Designing a nanobody against RelE

The surface this nanobody covers on the bacterial addiction module toxin RelE runs along the toxin's first strand, taking in a neighbouring loop and strand and parts of the surrounding helices.

The target sequence is: MLTLVEQPAFTKNVLQVFEDDEYRELQTELVANPKVGDVIPHLSGLRKMRWGAKGKGKRGGARIIYLYLPKAGIIYLFYLFTKGDITDLKPEQKKRVAKLVTEIKEVYEK

The starting nanobody is: DVQLVESGGGLVQPGGSLRLSCAASGRTISDLLMGWFRQAPGKEREFVVAITGRGITYDAVSLEGRFTISRDNAKNTVYLQINSLRPEDTAVYYCASSLRNVVRPGFRESDYDYWGQGTLVTVSS

This is the structural model for those sequences.
């Protein structure tokens, strides 16, 4: 079974965006299909996906940035955005996430 | 529906060691996020350690690595090894399980679905 690990920025936004039931649905679907998100070029396997509300809540839903580590059985949840193009991570966010991904892989994928 | 029963608590001298057990029934816990919390007199229940179904562990940094969680899937049991015991470790220790397998910053008790009744550890001064 996969473990979801929330990063601080994700936790802050998910609490503002989703009811607990909606987030549980996201968790269940992501665990069932962890490769559903598109790989983001040049970010060491980081993925992006869209998650939409099922006829309730915001149109367009949320955009999630995450990392799937199959050997460790972990999904790291880095960012959740409610609007804007998810390919437009700010430069400082890219630096921070790239450093975190490197550190995470050194611990769990060696 | 999970039932958790802690055991192994007792009176121990400073500097000693103790191993607590958490036997689970009603469901296999082999792939669940399991954790230990503790509550000292007059304080809020606080996170101690957790272990994922894949064996990845998390511990409270303030406890300086003195607390180690492990899992025995054949016995449907998790353990808490406590080393270098100090008087401030006196607390009721609780085992908990999470059905969502989610690790959040803060390691809050609201992230766990089932709880044992606790076992008392007393460290004499």
């Amino acid at each position: 079974m996969l473990t979801l690990v929330e990063q601080p920025a994700f936790t802050k936004n998910v609490l503002q965006v989703f009811e607990d039931d909606e987030y549980r649905e996201l968790q269940t679907e992501l665990v069932a299909n962890p490769k559903v998100g598109d790989v983001i070029p040049h970010l060491s396997g980081l993925r992006k996906m869209r998650w939409g509300a099922k006829g309730k809540g915001k149109r367009g839903g949320a955009r999630i940035i995450y990392l799937y580590l199959p050997k460790a059985g972990i999904i790291y949840l880095f960012y959740l955005f409610t609007k804007g193009d998810i390919t437009d991570l700010k430069p400082e966010q890219k630096k921070r996430v790239a450093k975190l991904v490197t550190e995470i892989k050194e611990v769990y994928e060696k | 529906d999970v039932q958790l029963v802690e055991s192994g608590g007792g009176l121990v001298q400073p500097g000693g060691s103790l191993r607590l057990s958490c036997a689970a029934s009603g469901r296999t816990i082999s792939d669940l996020l399991m954790g230990w919390f503790r509550q000292a007199p007059g304080k809020e229940r606080e996170f101690v350690v957790a272990i994922t179904g894949r064996g990845i562990t998390y511990d409270a940094v303030s406890l300086e690595g003195r607390f180690t969680i492990s899992r025995d899937n054949a016995k449907n049991t998790v353990y808490l090894q406590i080393n270098s015991l100090r008087p401030e470790d006196t607390a009721v220790y609780y085992c908990a399980s999470s059905l969502r397998n989610v690790v959040r910053p803060g390691f809050r008790e609201s992230d766990y679905d089932y709880w044992g009744q606790g076992t008392l550890v007393t460290v004499s001064s």

All structures and binding effects here are computed predictions, and none is an experimental measurement. Numbering runs sequentially along each chain rather than by an antibody scheme. Each variant makes substitutions in the working design, the best binder so far, and residues belong to the binder unless marked as the target's.

1. Problem: Y58 in CDR2 grazes target V5, I74, Y76 and Y108. N101 in CDR3 rests on target M1 and makes a backbone hydrogen bond with target L4. Will RelE be bound less tightly after Y to F at position 58 and N to G at position 101? Solution: No, the prediction is tighter binding, and this becomes the working design. F58 settles against target V5, G101 keeps the backbone bond, and R54 gains a hydrogen bond to the backbone of target P70. Dropping the tyrosine hydroxyl may suit this hydrophobic patch, though either substitution could be responsible.

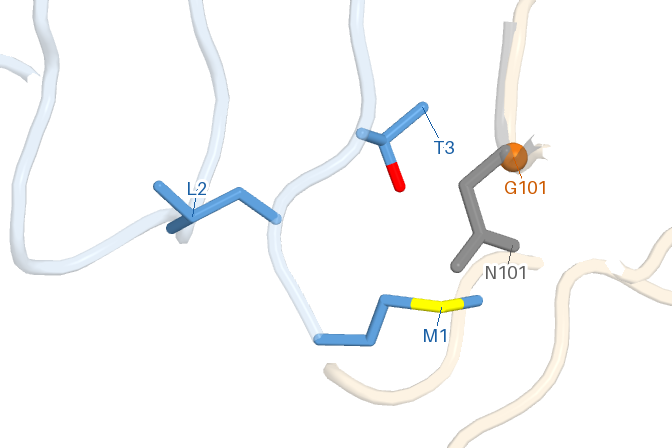
N to G at position 101 near target M1, L2 and T3, with the old side chain in gray, the new residue in orange and the target's residues in blue. In every panel, a dashed line is a polar contact in that particular model; the description keeps to bonds found in a majority of the models.

2. Problem: S98 has no lasting target contact. R100 forms a salt bridge with target D20, hydrogen bonds to target Q27 and lies against the like-charged target R24. With S to R at position 98 and R to T at position 100, would the complex be more or less stable? Solution: Far less stable, by prediction, and the variant is dropped. No reliable binding arrangement emerges, so contacts cannot explain the loss. A bulky arginine at 98 might disturb CDR3.

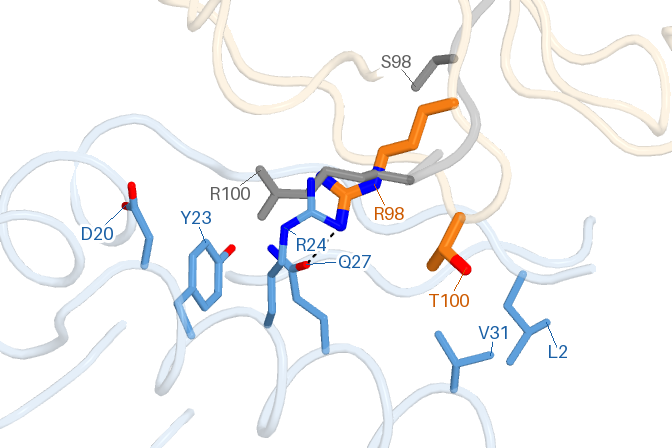
S to R at position 98 and R to T at position 100, with target D20, Y23, R24 and Q27.

3. Problem: V103 pairs its backbone with target L4 and E6 and touches target V5, while P105 sits against target E6, P8 and T11. How does binding compare after V to A at position 103 and P to I at position 105? Solution: Predicted binding is much weaker, so the working design stands. The variant's placement is uncertain. Alanine favors strands less than valine does, and isoleucine lacks proline's restraining ring, so this stretch may lose its shape.

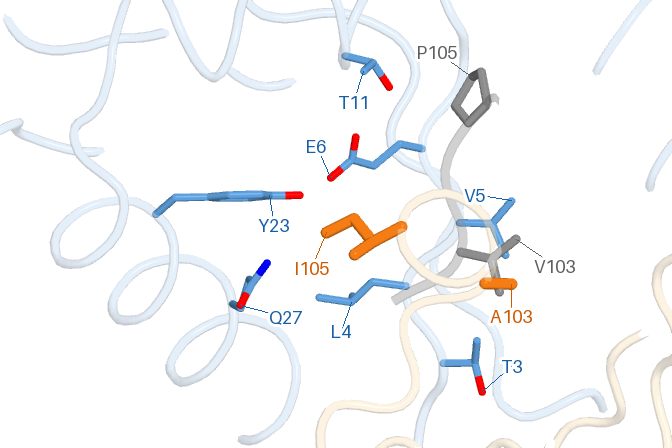
V to A at position 103 and P to I at position 105, overlaid on the earlier pose beside target L4, V5, E6 and T11.

4. Problem: L99 brushes target M1, and V102 nestles against target L4 and E6. Will RelE be held less tightly after L to I at position 99 and V to L at position 102? Solution: Yes, far less tightly in the model, and neither is kept. There is no dependable pose to inspect. Both substitutions preserve hydrophobicity but move a branch point, which suggests that shape matters at one or both sites.

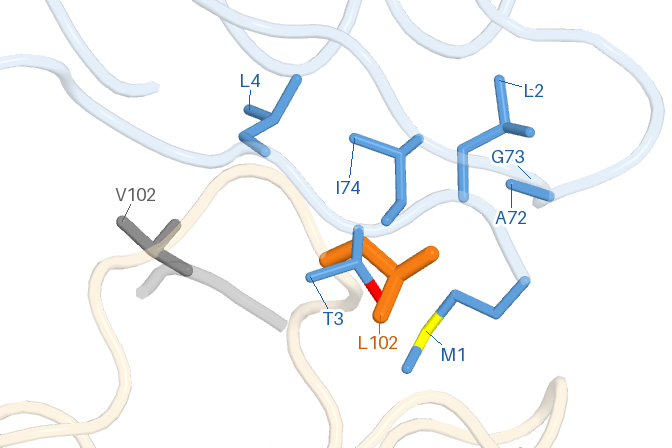
V to L at position 102, overlaid on the earlier pose with target M1, L2, T3 and L4.

5. Problem: D31 skims target M1, and R100 contacts target D20, R24 and Q27. Would D to N at position 31 and R to S at position 100 make the complex more or less stable? Solution: Less stable, as computed, so the working design stays. N31 still skims target M1, while S100 only just reaches target R24. Serine may give up arginine's interactions without offering anything in return, though the lost charge at 31 could also matter.

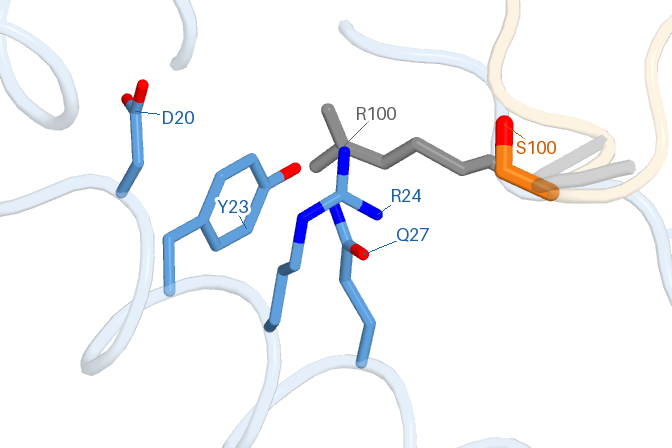
R to S at position 100, with target D20, Y23, R24 and Q27.

6. Problem: R54 hydrogen bonds to the backbone of target P70 and K71 and leans on target G73. G101 pairs with the backbone of target L4. How does the variant with R to N at position 54 and G to Q at position 101 bind? Solution: It is predicted to bind more tightly, and both carry forward. N54 touches target M1 and hydrogen bonds to target T3 and the backbone of target A72 and G73. Q101 keeps the pairing, and R104 gains contact with target T11. The short amide at 54 seems suited to bridging the target's strand and loop, although its effect is not isolated.

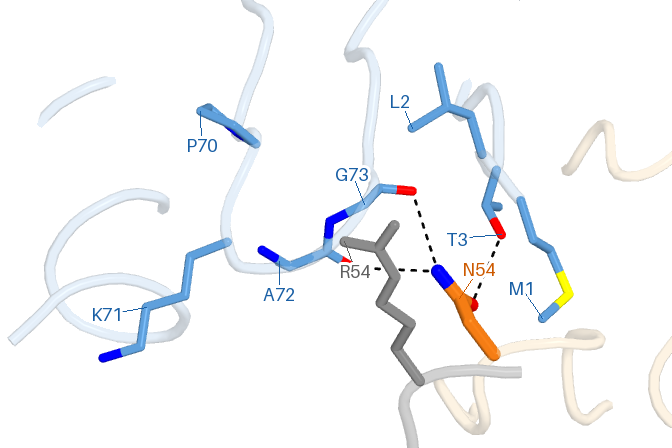
R to N at position 54, with target M1, T3, P70, K71, A72 and G73.

7. Problem: G53 lightly touches target M1. R104 lies along target E6 and T11 and forms a salt bridge with that glutamate. Will binding loosen after G to W at position 53 and R to K at position 104? Solution: Yes, the model has it loosening greatly, and the variant is set aside. W53 presses on target M1, and K104 touches target E6 without the salt bridge. N54 loses its bonds to target T3 and G73, and P105 leaves target T11. Tryptophan may displace CDR2, and lysine may be a poor stand-in for arginine's broad charged group.

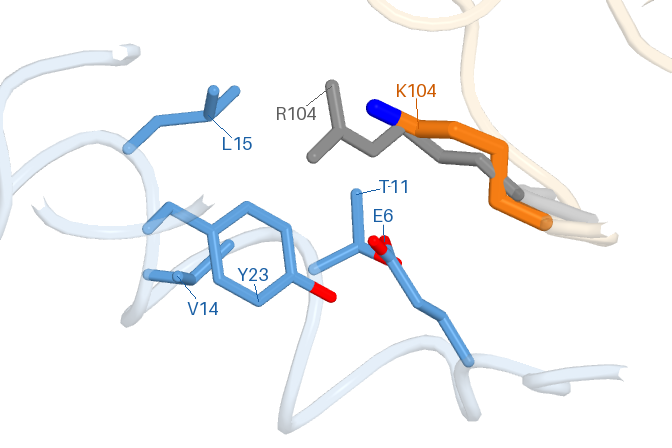
R to K at position 104, with target E6, T11, V14, L15 and Y23.

8. Problem: S30 in CDR1 grazes target M1, and I56 fits against target I74 and Y108. With S to M at position 30 and I to L at position 56, would the complex be more or less stable? Solution: Predicted stability is about equal, and the working design is unchanged. M30 remains marginal, L56 keeps target I74 but loses target Y108, and P105 slips off target T11. These outlying contacts appear to allow some leeway.

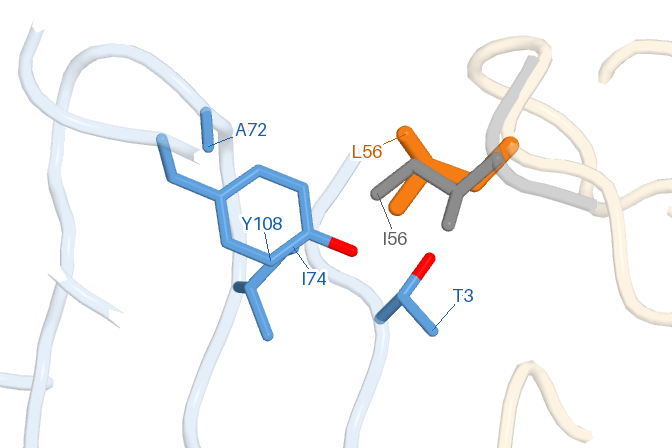
I to L at position 56, with target T3, A72, I74 and Y108.

9. Problem: V103 pairs with target L4 and E6 and touches target V5, and P105 meets target E6, P8 and T11. How does binding compare after V to L at position 103 and P to S at position 105? Solution: Computed binding is much weaker, and neither is retained. L103 keeps valine's contacts and adds target T3, but S105 touches only target P8. N54 loses its bonds to target T3 and G73, and I56 loses target I74. The altered CDR3 may shift the nanobody enough to unseat CDR2.

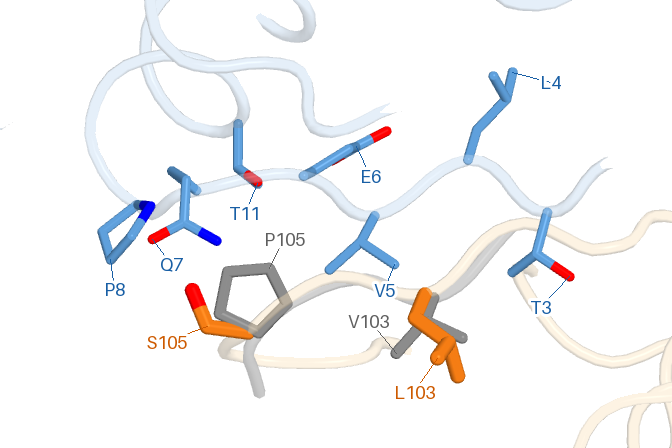
V to L at position 103 and P to S at position 105, with target T3 through P8 and T11.

10. Problem: R100 forms its salt bridge with target D20 and lies against target R24, while Q101 pairs with target L4. Will RelE be bound less tightly after R to L at position 100 and Q to N at position 101? Solution: Yes, much weaker binding is expected, so the working design stands. L100 rests on target R24 and N101 keeps the backbone bond, but I56, F58 and P105 lose target Y108, V5 and T11, respectively. Leucine may be a poor match for this charged patch, though the distant losses have no obvious cause.

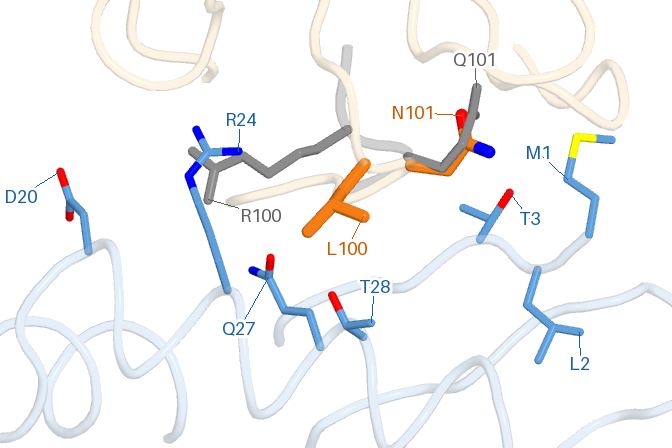
R to L at position 100 and Q to N at position 101, with target M1, D20, R24 and Q27.

11. Problem: S30 hardly reaches target M1, while P105 lies against target E6, P8 and T11. Would S to K at position 30 and P to R at position 105 leave the complex more or less stable? Solution: The modelled complex is far less stable, and the variant is discarded. It cannot be placed on RelE with confidence. One plausible cause is the exchange of a compact, rigid proline for a long, flexible, charged residue.

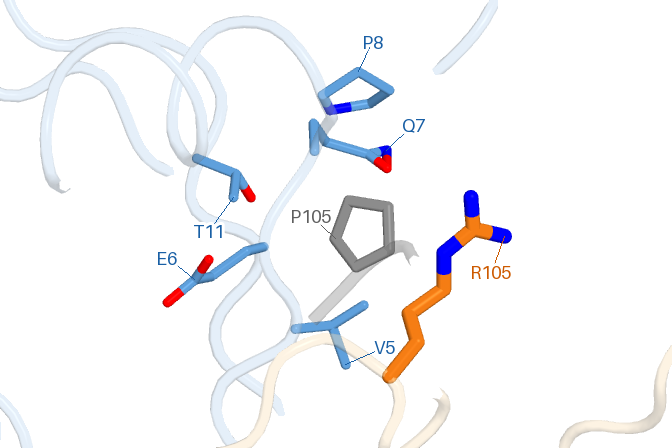
P to R at position 105, overlaid on the earlier pose with target E6, Q7, P8 and T11.

12. Problem: R100 sits by both target D20, its salt bridge partner, and the positive target R24. F107 has no persistent target contact. How does the variant with R to E at position 100 and F to Y at position 107 bind? Solution: More tightly, by prediction, and it becomes the working design. E100 only brushes target Q27, and Y107 stays off the target. N54 gains a bond to the backbone of target M1, while V103 and R104 lose their packing against target V5 and T11, respectively. The salt bridge to target D20 is evidently dispensable. Glutamate may suit the nearby charge of target R24, or tyrosine may support the loop, but the contacts do not settle it.

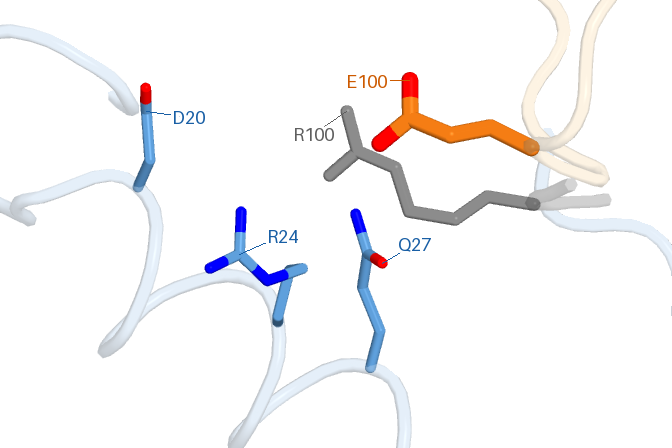
R to E at position 100, with target D20, R24 and Q27.

13. Problem: T52 touches and hydrogen bonds to target T3. N54 bonds to that same threonine and to the backbone of target M1 and G73. Will binding weaken after T to Y at position 52 and N to Q at position 54? Solution: Yes, it is predicted to weaken sharply, and neither is kept. No convincing pose results. Both side chains grow, and they may overshoot a site where short polar groups fit.

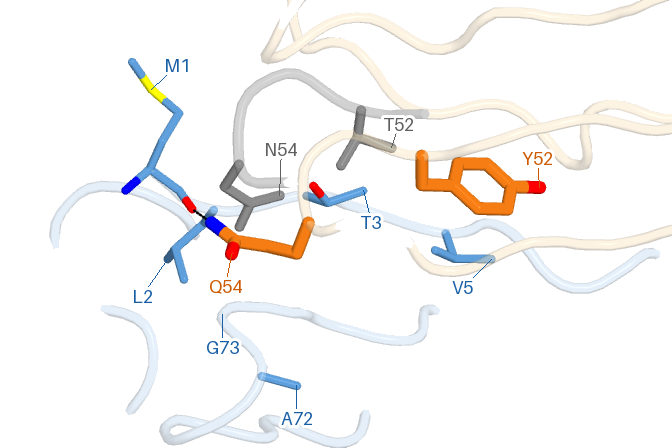
T to Y at position 52 and N to Q at position 54, with target M1, T3, A72 and G73.

14. Problem: N54 links target M1, T3 and G73, and P105 contacts target E6, Q7, P8 and T11. With N to L at position 54 and P to Y at position 105, would the complex be more or less stable? Solution: Much less stable in the model, so the working design stays. The binding geometry is unresolved. Leucine's side chain cannot hydrogen bond, and tyrosine is much bulkier than proline, so either could account for the loss.

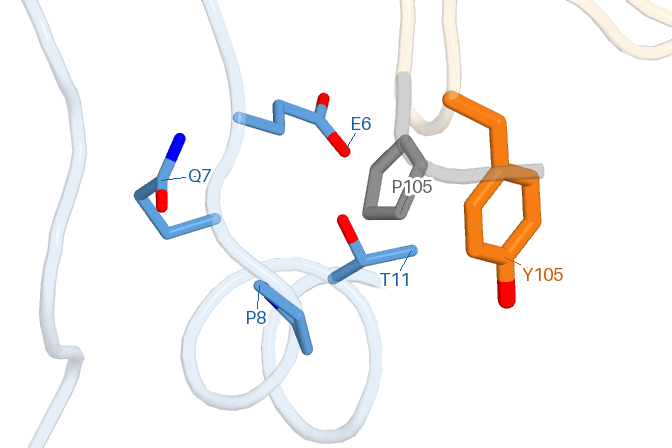
P to Y at position 105, overlaid on the earlier pose with target E6, Q7, P8 and T11.

15. Problem: T57 makes no regular target contact, while V102 sits against target L4 and E6. How does binding compare after T to L at position 57 and V to H at position 102? Solution: Expected binding is far weaker, and the variant is dropped. Its position on RelE is too uncertain to assign contacts. A larger, polar histidine may not fit valine's space, though an indirect effect from position 57 remains possible.

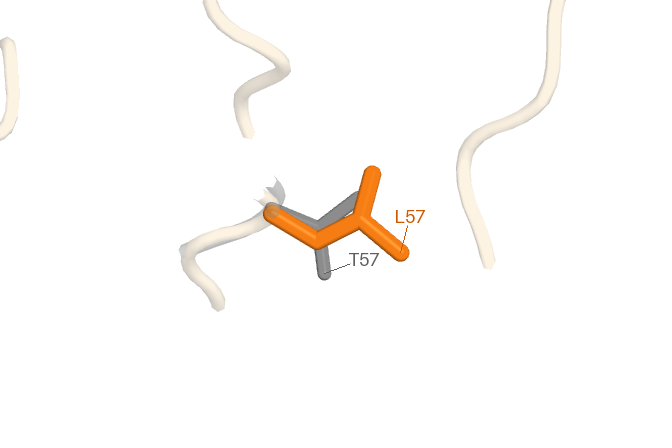
T to L at position 57, overlaid on the earlier pose, with no target residue close enough to draw.

16. Problem: T52 touches and hydrogen bonds to target T3, and Y107 has no sustained target contact. Will RelE be held less tightly after T to N at position 52 and Y to E at position 107? Solution: Yes, far less tightly by prediction, and neither carries forward. N52 keeps threonine's contacts, but N54 loses its bonds to target T3 and G73. The new amide may disturb its neighbour, or losing the ring at 107 may unsettle CDR3.

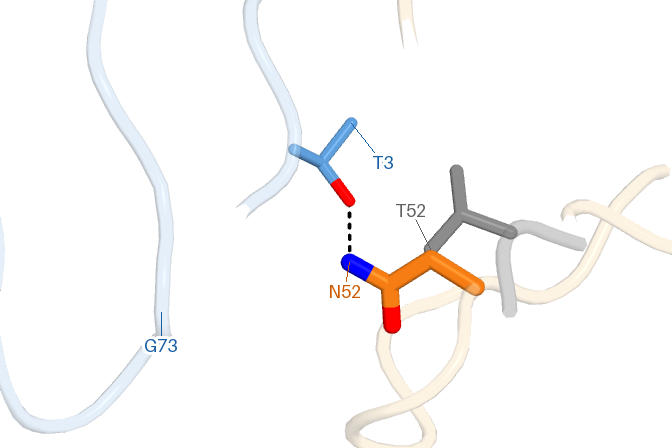
T to N at position 52, with target T3 and G73.

The best design overall is variant 12, which differs from the start by N54, F58, E100, Q101 and Y107. Its predicted binding is far better than the starting nanobody's, and its interface is modelled with confidence.

Its sequence is: DVQLVESGGGLVQPGGSLRLSCAASGRTISDLLMGWFRQAPGKEREFVVAITGNGITFDAVSLEGRFTISRDNAKNTVYLQINSLRPEDTAVYYCASSLEQVVRPGYRESDYDYWGQGTLVTVSS

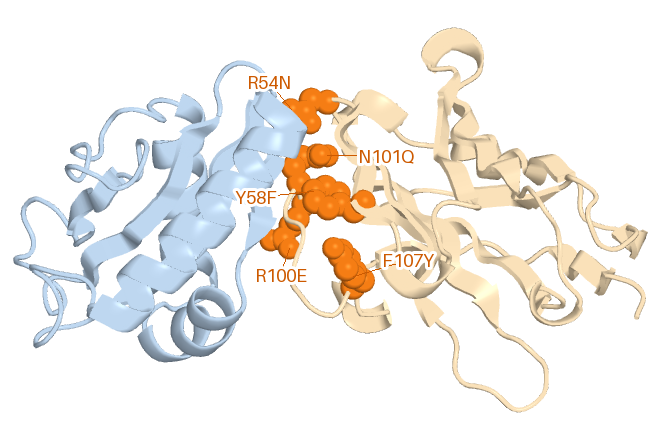
The whole final complex, with the target in pale blue, the binder in pale orange and the side chains that differ from the start as orange spheres.

Against this surface of RelE, the predictions favor a CDR3 that pairs with the target's first strand, using the backbone at positions 101 and 103 to bond with target L4 and E6. They favor valines at 102 and 103, arginine at 104 for the salt bridge to target E6, and proline at 105 against target P8 and its neighbours. Glycine and glutamine both appear at 101 in improved variants, as fits a role played largely by the backbone.

In CDR2, they favor short polar side chains, T52 and N54, hydrogen bonding around target T3. Beside these, hydrophobic I56 and F58 cover target I74, Y108 and V5, with leucine apparently tolerated at 56. Away from the core, glutamate at 100 is favored together with tyrosine at 107.

The predictions argue against replacing any of V102 through P105, adding bulk at 52 or 53, putting glutamine or leucine at 54, using serine, threonine or leucine at 100, or trading the ring at 107 for glutamate. Because every substitution comes with a partner, these cautions are firmest where losses recur in different pairings, above all at P105.